# Nanobody design against an Anoxybacillus ATP synthase subunit

## The starting design and how it sits

The starting design is a 118-residue nanobody against F0F1-type ATP synthase membrane subunit b/b from Anoxybacillus, possibly a single domain of that protein.

Target: MNSYAGDMDEIQKRTEELLTLLVKDGVAYEEQYLKQAVEQLARVVYDLTVVVLNEHIDRETTLQATKTKMKITCNLLENG

Starting design: QVKLEESGGGLVQAGGSLRLSCAASGSTSSIYAMGWFRQAPGKEREFVADISLKLGSIYYADSVKGRFTIYRDNYKNTVYLQMNSLKPEDTAVYYCNAWVLRPPPYYWGQGTQVTVSS

Structure prediction before any mutation:
């Protein structure tokens, strides 16, 4: 069964994808899509700090939801 | 703390529609966003839709975009998921979710079964 480490790996890979998207030449982003991407990233950072700081939290369920926010973020920058 | 109660699930034919509701109670001022996840048997829980109650931003999974609409009641801590053009692959238990700015950040409802028959 997939574990906490697998979800963290996916978040890391999506972060690498995000940075790659941001450095592409000739891409313009609508301000609203950038604001939405920032909102989702802030929520990802919050989730990760909670996971690190709290020994008794359900890390697997939390990170299953968190990795989805990274996918949404990449889609916003890819399509906008 | 936050409590979530889902309703509106059921059995519907492919191509049909359902509306799910989720009412939040308790410490609702701490809720930043509400949304829906779903879980089919043998699969991981997957994101469906999310709405930020603070910024009004709305997000959908690619698999439901154009068919599902999430919206909120401005006078209640209630969100709705209007599901149109339903397909058998939409069959799952749908869980309401609240994301809050306190650990733990995720609160979940008990789930409501949606079954789409061909």
């Amino acid at each position: 069964m997939n574990s906490y480490a697998g979800d963290m790996d996916e978040i890391q890979k999506r972060t690498e994808e995000l940075l790659t998207l941001l450095v592409k030449d000739g891409v313009a982003y609508e301000e609203q899509y950038l604001k939405q991407a920032v909102e989702q990233l802030a929520r990802v950072v919050y989730d990760l700090t909670v996971v690190v700081l709290n020994e008794h939290i359900d890390r697997e369920t939390t990170l299953q939801a968190t990795k989805t926010k990274m996918k949404i973020t990449c889609n916003l920058l890819e399509n906008g | 703390q936050v409590k979530l109660e889902e309703s509106g699930g059921g059995l519907v034919q492919a191509g049909g529609s359902l509306r799910l509701s989720c009412a939040a109670s308790g410490s609702t001022s701490s809720i930043y966003a509400m949304g829906w996840f779903r879980q089919a048997p043998g699969k991981e829980r997957e994101f469906v839709a999310d709405i930020s109650l603070k910024l009004g931003s709305i997000y959908y999974a690619d698999s439901v975009k154009g068919r599902f609409t999430i919206y909120r009641d401005n006078y209640k801590n209630t969100v709705y998921l209007q599901m149109n053009s339903l397909k058998p692959e939409d069959t799952a238990v749908y869980y309401c979710n609240a994301w809050v700015l306190r650990p733990p950040p995720y609160y979940w409802g008990q789930g409501t079964q949606v079954t789409v028959s061909s």

All structures here are models, and every effect on binding is predicted rather than measured. Numbering is sequential along each chain, not an antibody scheme. Residues belong to the binder unless marked as the target's.

The nanobody lies across a mostly helical surface. Y32 in CDR1 and S52, S57 and Y59 in CDR2 hydrogen-bond to target E39, while D50 forms a salt bridge with target R43. In CDR3, W99 and Y106 hydrogen-bond to target D47, and prolines cover target Y46, V50 and I57. Framework residues F37, F47 and W108 rest against target T61, A65, T68 and I72.

## CDR2 and the surrounding loops

I58R replaces a CDR2 isoleucine that makes no lasting contact with the target. Predicted binding is stronger, and this mutant becomes the working design. The arginine makes no lasting contact either, but neighboring Y59 gains a hydrogen bond to the backbone of target Q36, while a few contacts elsewhere disappear. The benefit may be indirect, through the way the loop sits.

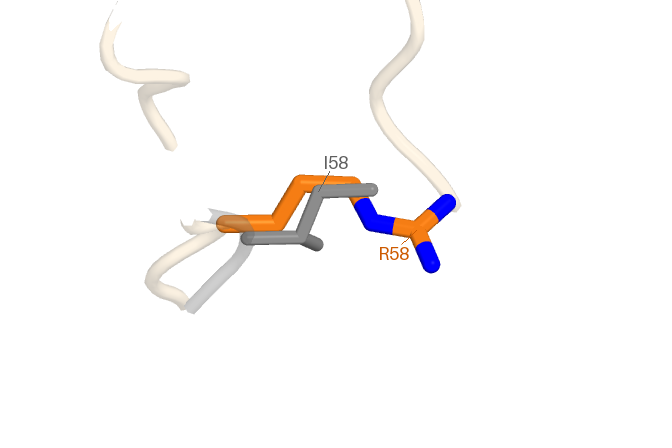
I58R, with the old side chain gray and the new one orange; target residues, blue in these close-ups, are too distant to be drawn here. These views use one predicted model apiece and draw its polar contacts as dashes; some don't hold up in repeat predictions, and the text doesn't count them.

S57N/Y59M changes two hydrogen-bond partners of target E39. Y59 also bonds to the target's Q36 backbone and lies against its Q36, Q40 and I72. The mutant has weaker predicted binding. N57 keeps the bond to target E39 and reaches Q36, whereas M59 retains only the packing with target Q40 and I72. Losing the tyrosine's hydrogen bonds may be costly in this setting.

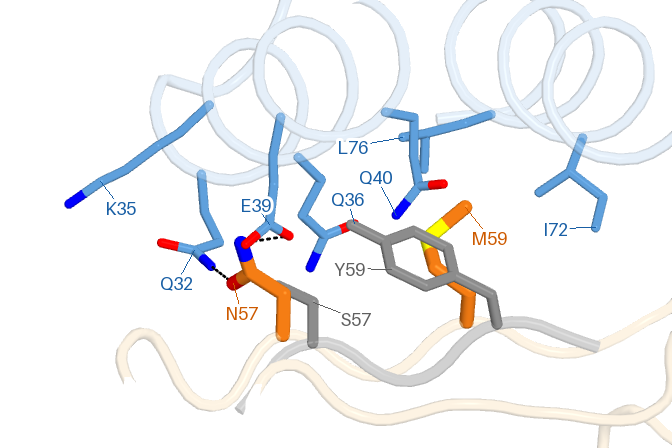
S57N and Y59M near target Q36, E39, Q40 and I72.

S57N/Y59M/V100T repeats that pair and changes a CDR3 valine that grazes target Y46. Predicted binding is again weaker than the working design's. N57 now hydrogen-bonds to both target Q36 and E39, and T100 remains peripheral. Neither apparently makes up for the shared pair of edits.

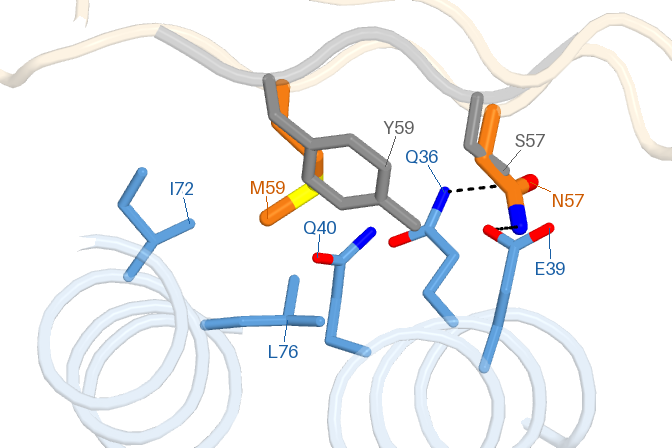
S57N and Y59M beside target Q36, E39, Q40 and I72.

A33S/L55I/P105V alters an alanine at the edge of target R43, a leucine against target K35 and E39, and a proline against target Y46 and V50. Predicted binding is much weaker. The model cannot place this mutant reliably, so there are no new contacts to interpret and no single edit to blame.

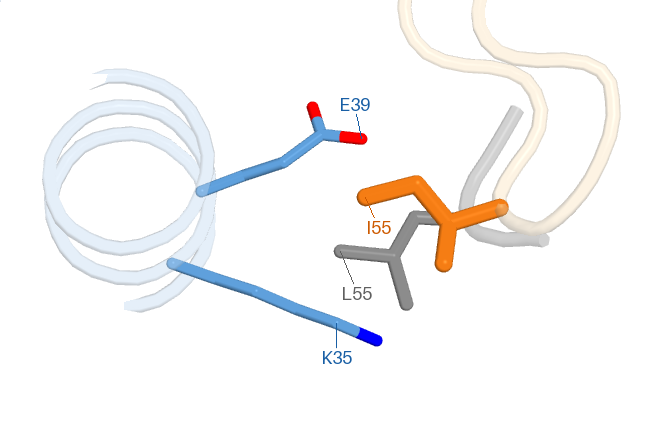
L55I with target K35 and E39.

S52A/Y59P/P103Y changes two residues bonded to target E39, along with a proline resting on target V50. Predicted binding weakens sharply. A52 only brushes target E39 and P59 keeps just target I72, although Y103 spreads over target V50, N54 and I57. Proline lacks a backbone NH and may disturb the strand, compounding the lost side-chain bonds.

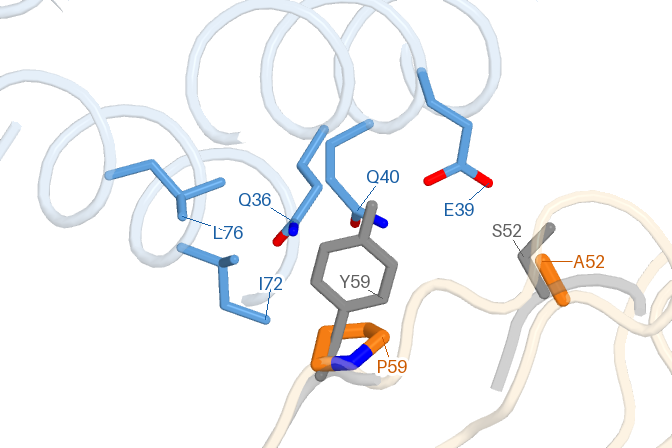
S52A and Y59P near target Q36, E39, Q40 and I72.

Y59M/V100T replaces the tyrosine bonded to target Q36 and E39 and the valine near target Y46, leaving S57 intact. The result is weaker predicted binding. M59 meets target Q40, K69 and I72 without hydrogen bonds, T100 stays marginal, and the L101 backbone regains a bond to target Y46. S57N is therefore not needed for a loss.

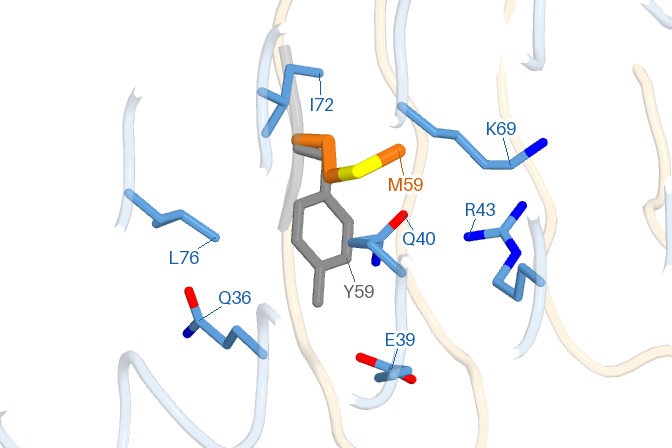
Y59M among target Q36, E39, Q40, K69 and I72.

Y59H/W99V shrinks that same tyrosine and a tryptophan that lies against target R43 and Y46 and bonds to target D47. Predicted binding is far weaker, and no dependable pose emerges. Valine offers neither the indole's broad face nor its hydrogen-bond donor, a plausible cost that cannot be separated from Y59H.

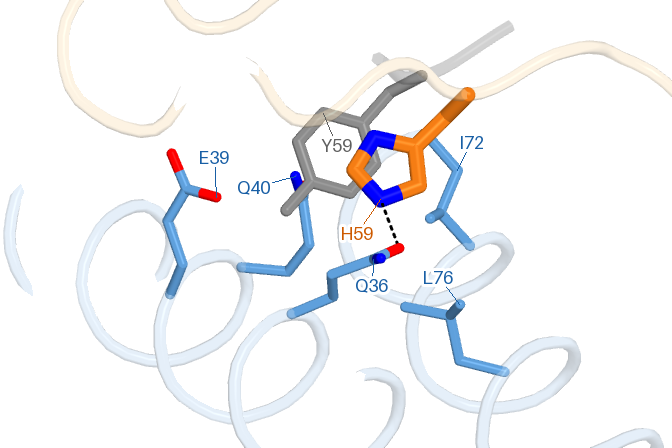
Y59H near target Q36, E39, Q40 and I72.

L55F/L101N changes the leucine against target K35 and E39 and another that skims target Y46. Predicted binding becomes much weaker. F55 adds contact with target Q36 and N101 remains peripheral, but S57 loses its bond to target E39 and Y59 its bond to the target's Q36 backbone. The larger ring may crowd CDR2, though L101N could also contribute.

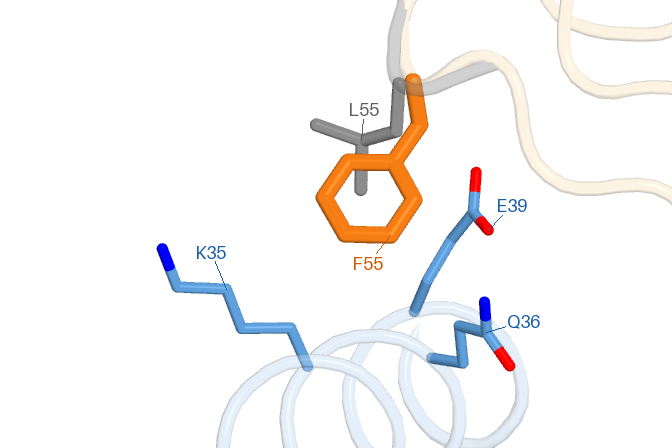
L55F with target K35, Q36 and E39.

T28I/Y59M/P103R replaces a CDR1 threonine away from the interface, the tyrosine bonded to target Q36 and E39, and the proline on target V50. Predicted binding is stronger, and all three edits enter the working design. I28 stays clear of the target, M59 lies against target Q40, K69 and I72, and R103 grazes target V50, L53 and N54. The R58 backbone now bonds to target Q36, and R45 meets target T61. Since Y59M also appears in weaker mutants, its effect probably depends on its companions.

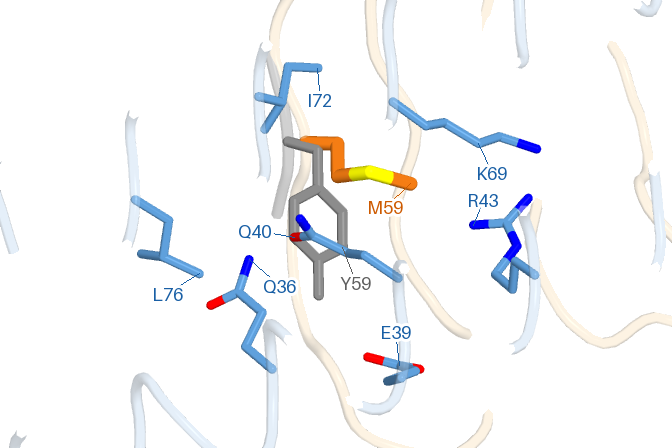
Y59M beside target Q36, E39, Q40, K69 and I72.

## The aromatic contacts of CDR3 and CDR1

W99Y/P104W/Y106D edits the tryptophan on target R43, Y46 and D47, a proline skimming target V50 and I57, and a tyrosine that bonds to target D47 and K69 and touches T62. Predicted binding is far weaker. Y99 keeps target R43 and D47 but loses Y46, W104 reaches target I57, and D106 disengages. A short carboxylate is probably a poor substitute for a hydrogen-bond donor beside acidic target D47.

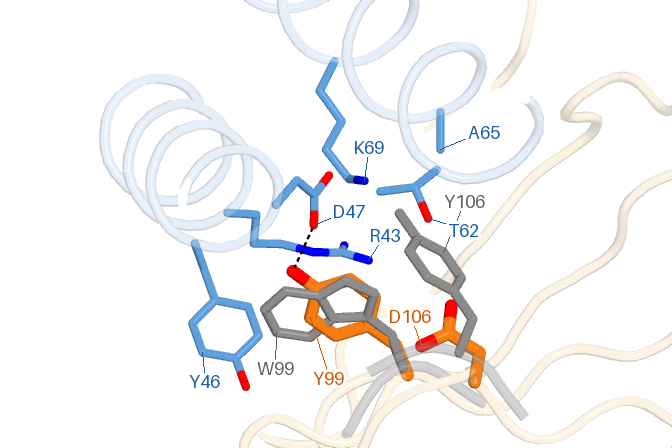
W99Y and Y106D around target R43, Y46, D47, T62 and K69.

I28T/Y32F/M59Y restores the noncontacting threonine, removes the hydroxyl that bonds Y32 to target E39, and replaces the methionine against target Q40, K69 and I72. This combination is predicted to bind more weakly. F32 still lies against target E39 and R43 but cannot form the bond. Y59 regains its bond to target E39, while S52 loses its own. The missing hydroxyl and the reversion at 59 are both plausible causes.

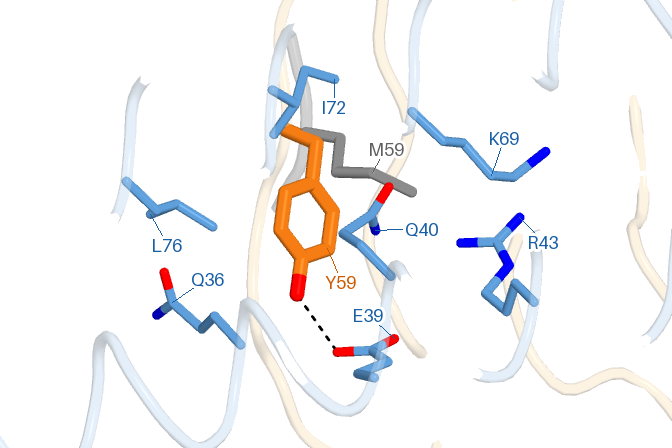
M59Y among target Q36, E39, Q40, K69 and I72.

Y32N/D50N/V100H changes the tyrosine on target E39 and R43, the aspartate paired with target R43, and the valine bordering target Y46. Predicted binding is much weaker, with no trustworthy placement of the nanobody. Removing both a ring and a complementary charge from around target R43 could explain it.

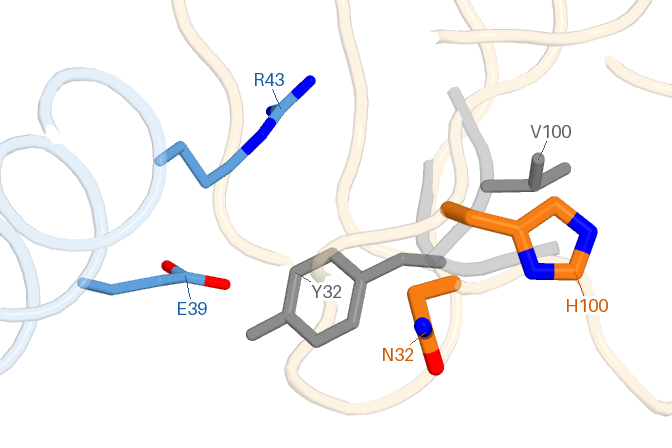
Y32N and V100H, laid onto the earlier design's pose, with target E39 and R43.

S29F/V100T changes a CDR1 serine that has no persistent target contact and the valine grazing target Y46. Predicted binding strengthens, and the working design takes both edits. Neither new residue engages the target appreciably. Elsewhere, M59 gains target R43 and Y106 gains target V50 and I57, while L101 and R102 lose contacts with target Y46 and S52 loses its bond to target E39. The loops may settle differently, but the contacts do not show which edit helps.

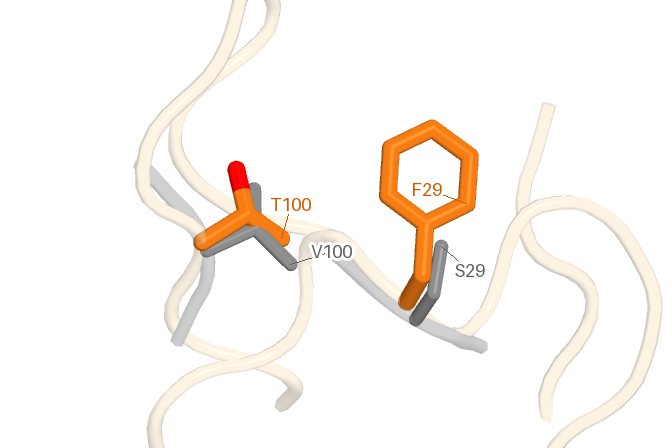
S29F and V100T, with no target residue near enough to be drawn.

Y32N/S57A/Y106F removes hydroxyl-bearing side chains that bond to target E39 (Y32 and S57) and D47 (Y106). Predicted binding is weaker by a wide margin. N32 only brushes target E39, A57 keeps its contact with target Q36, and F106 lies against target T62 and A65, away from V50 and I57. All three hydrogen bonds are gone, and the loss of the ring at 32 probably matters too.

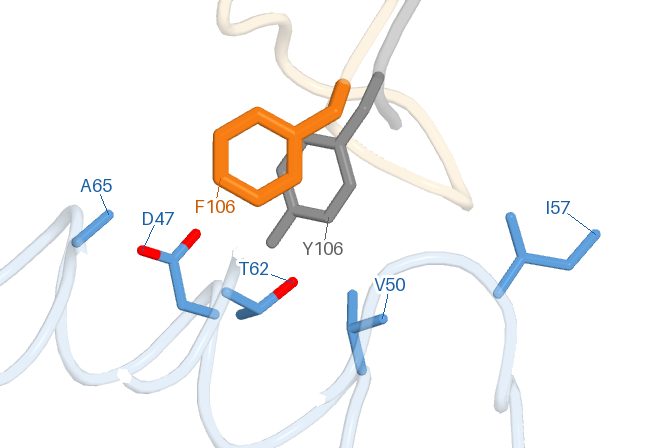
Y106F near target D47, V50, I57, T62 and A65.

## Around target E39 and R43

L55K replaces a leucine that now rests only on target E39. Predicted binding is essentially unchanged, and the working design keeps leucine. The lysine forms no lasting contact despite the nearby acid, suggesting that this position contributes little here.

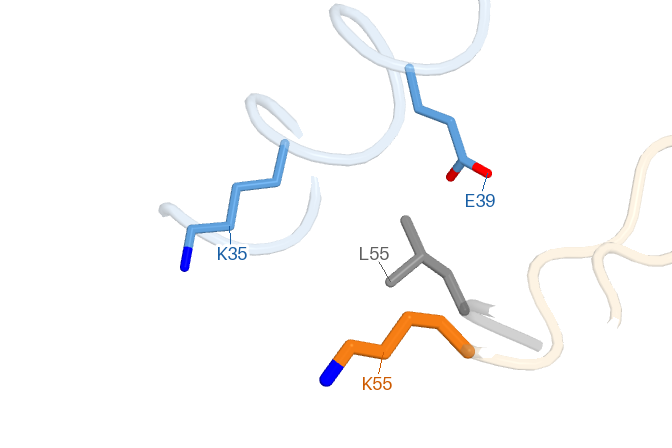
L55K with target K35 and E39.

Y32N alone replaces the tyrosine that bonds to target E39 and lies against E39 and R43. Predicted binding is far weaker. N32 loses hold of the target, and M59 loses target R43. Asparagine can hydrogen-bond, but it seems too short to stand in for the ring. This edit may account for much of the loss in earlier mutants carrying it.

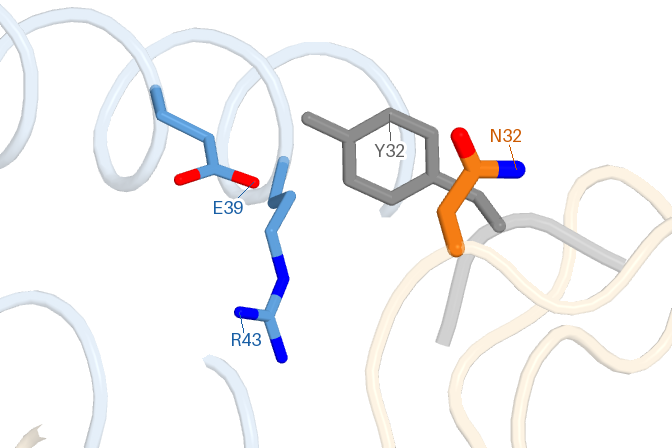
Y32N with target E39 and R43.

Y32L/S57E/Y106T changes the same tyrosine, the serine at target Q36 and E39, and the tyrosine spanning target D47, V50, I57 and T62. Much weaker binding is predicted, and the pose shifts. L32 detaches and T106 makes only glancing contacts. E57 forms a salt bridge with target K35, which apparently cannot compensate for losing both rings.

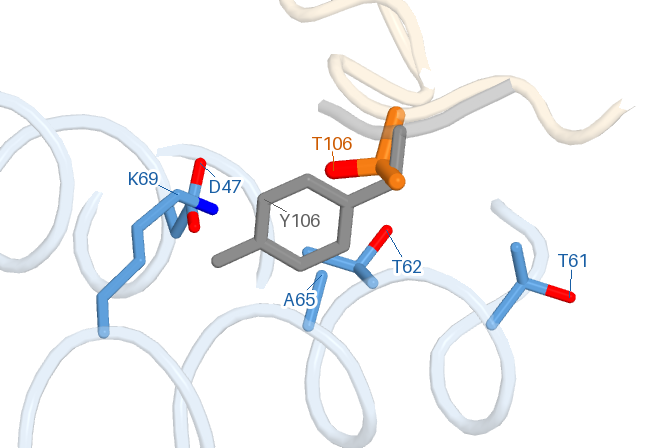
Y106T, with the old binder laid onto the new pose, near target D47, T61, T62, A65 and K69.

M59Y alone reverts the methionine lying against target Q40, R43, K69 and I72. Predicted binding is far weaker. Tyrosine recovers its bonds to target E39 and the Q36 backbone but does not reach target R43 or K69, and framework residues R45 and F47 lose contacts. In this background, flexible methionine may let the framework sit better, outweighing the hydrogen bonds.

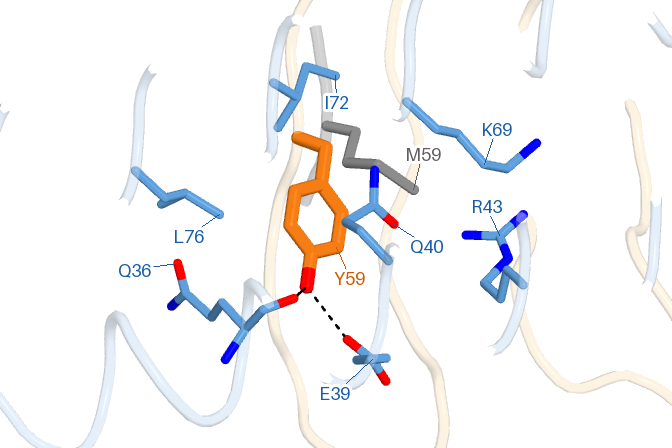
M59Y among target Q36, E39, Q40, R43, K69 and I72.

S57V replaces the serine that touches target Q36 and bonds to E39. Predicted binding stays about the same, so serine is retained. Valine nestles against target Q36, E39 and Q40, and S52 resumes its bond to target E39, which may offset the lost hydroxyl.

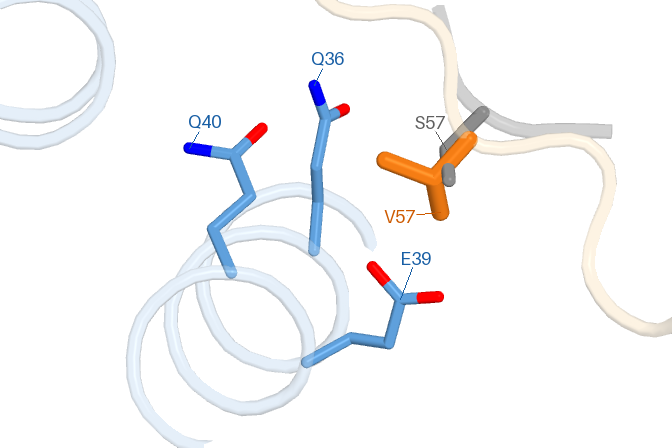
S57V beside target Q36, E39 and Q40.

## What the target wants

The best design overall carries T28I/S29F/I58R/Y59M/V100T/P103R. Its predicted binding is much stronger than the starting design's, and its interface is modeled with confidence.

Final design: QVKLEESGGGLVQAGGSLRLSCAASGSIFSIYAMGWFRQAPGKEREFVADISLKLGSRMYADSVKGRFTIYRDNYKNTVYLQMNSLKPEDTAVYYCNAWTLRRPPYYWGQGTQVTVSS

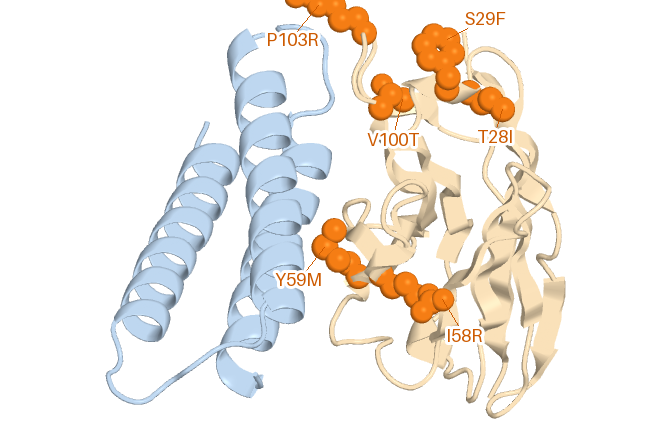
The final complex, with the target pale blue, the binder pale orange and side chains that differ from the start shown as orange spheres.

The predictions favor tyrosine at 32, with its ring against target E39 and R43 and its hydroxyl bonded to E39. Once the other edits are present, they favor methionine at 59, spanning target Q40, R43, K69 and I72. These two preferences rest on single edits.

Evidence from combined edits supports keeping an acid at 50 opposite target R43, and large aromatic hydrogen-bond donors, W99 and Y106, at target D47 and the neighboring Y46, V50 and I57. The framework supplies further contact in the model: F37, F47 and W108 cover target T61, A65 and T68, and D62 pairs with target K71, though none of these is tested by an edit.

Position 55 tolerates lysine and position 57 valine, and the predicted gains all involve edits outside the main contacts. The predictions argue against shrinking the aromatic residues at 32, 99 and 106, against mutants with proline at 59, and against assuming that an extra hydrogen bond or salt bridge means stronger binding.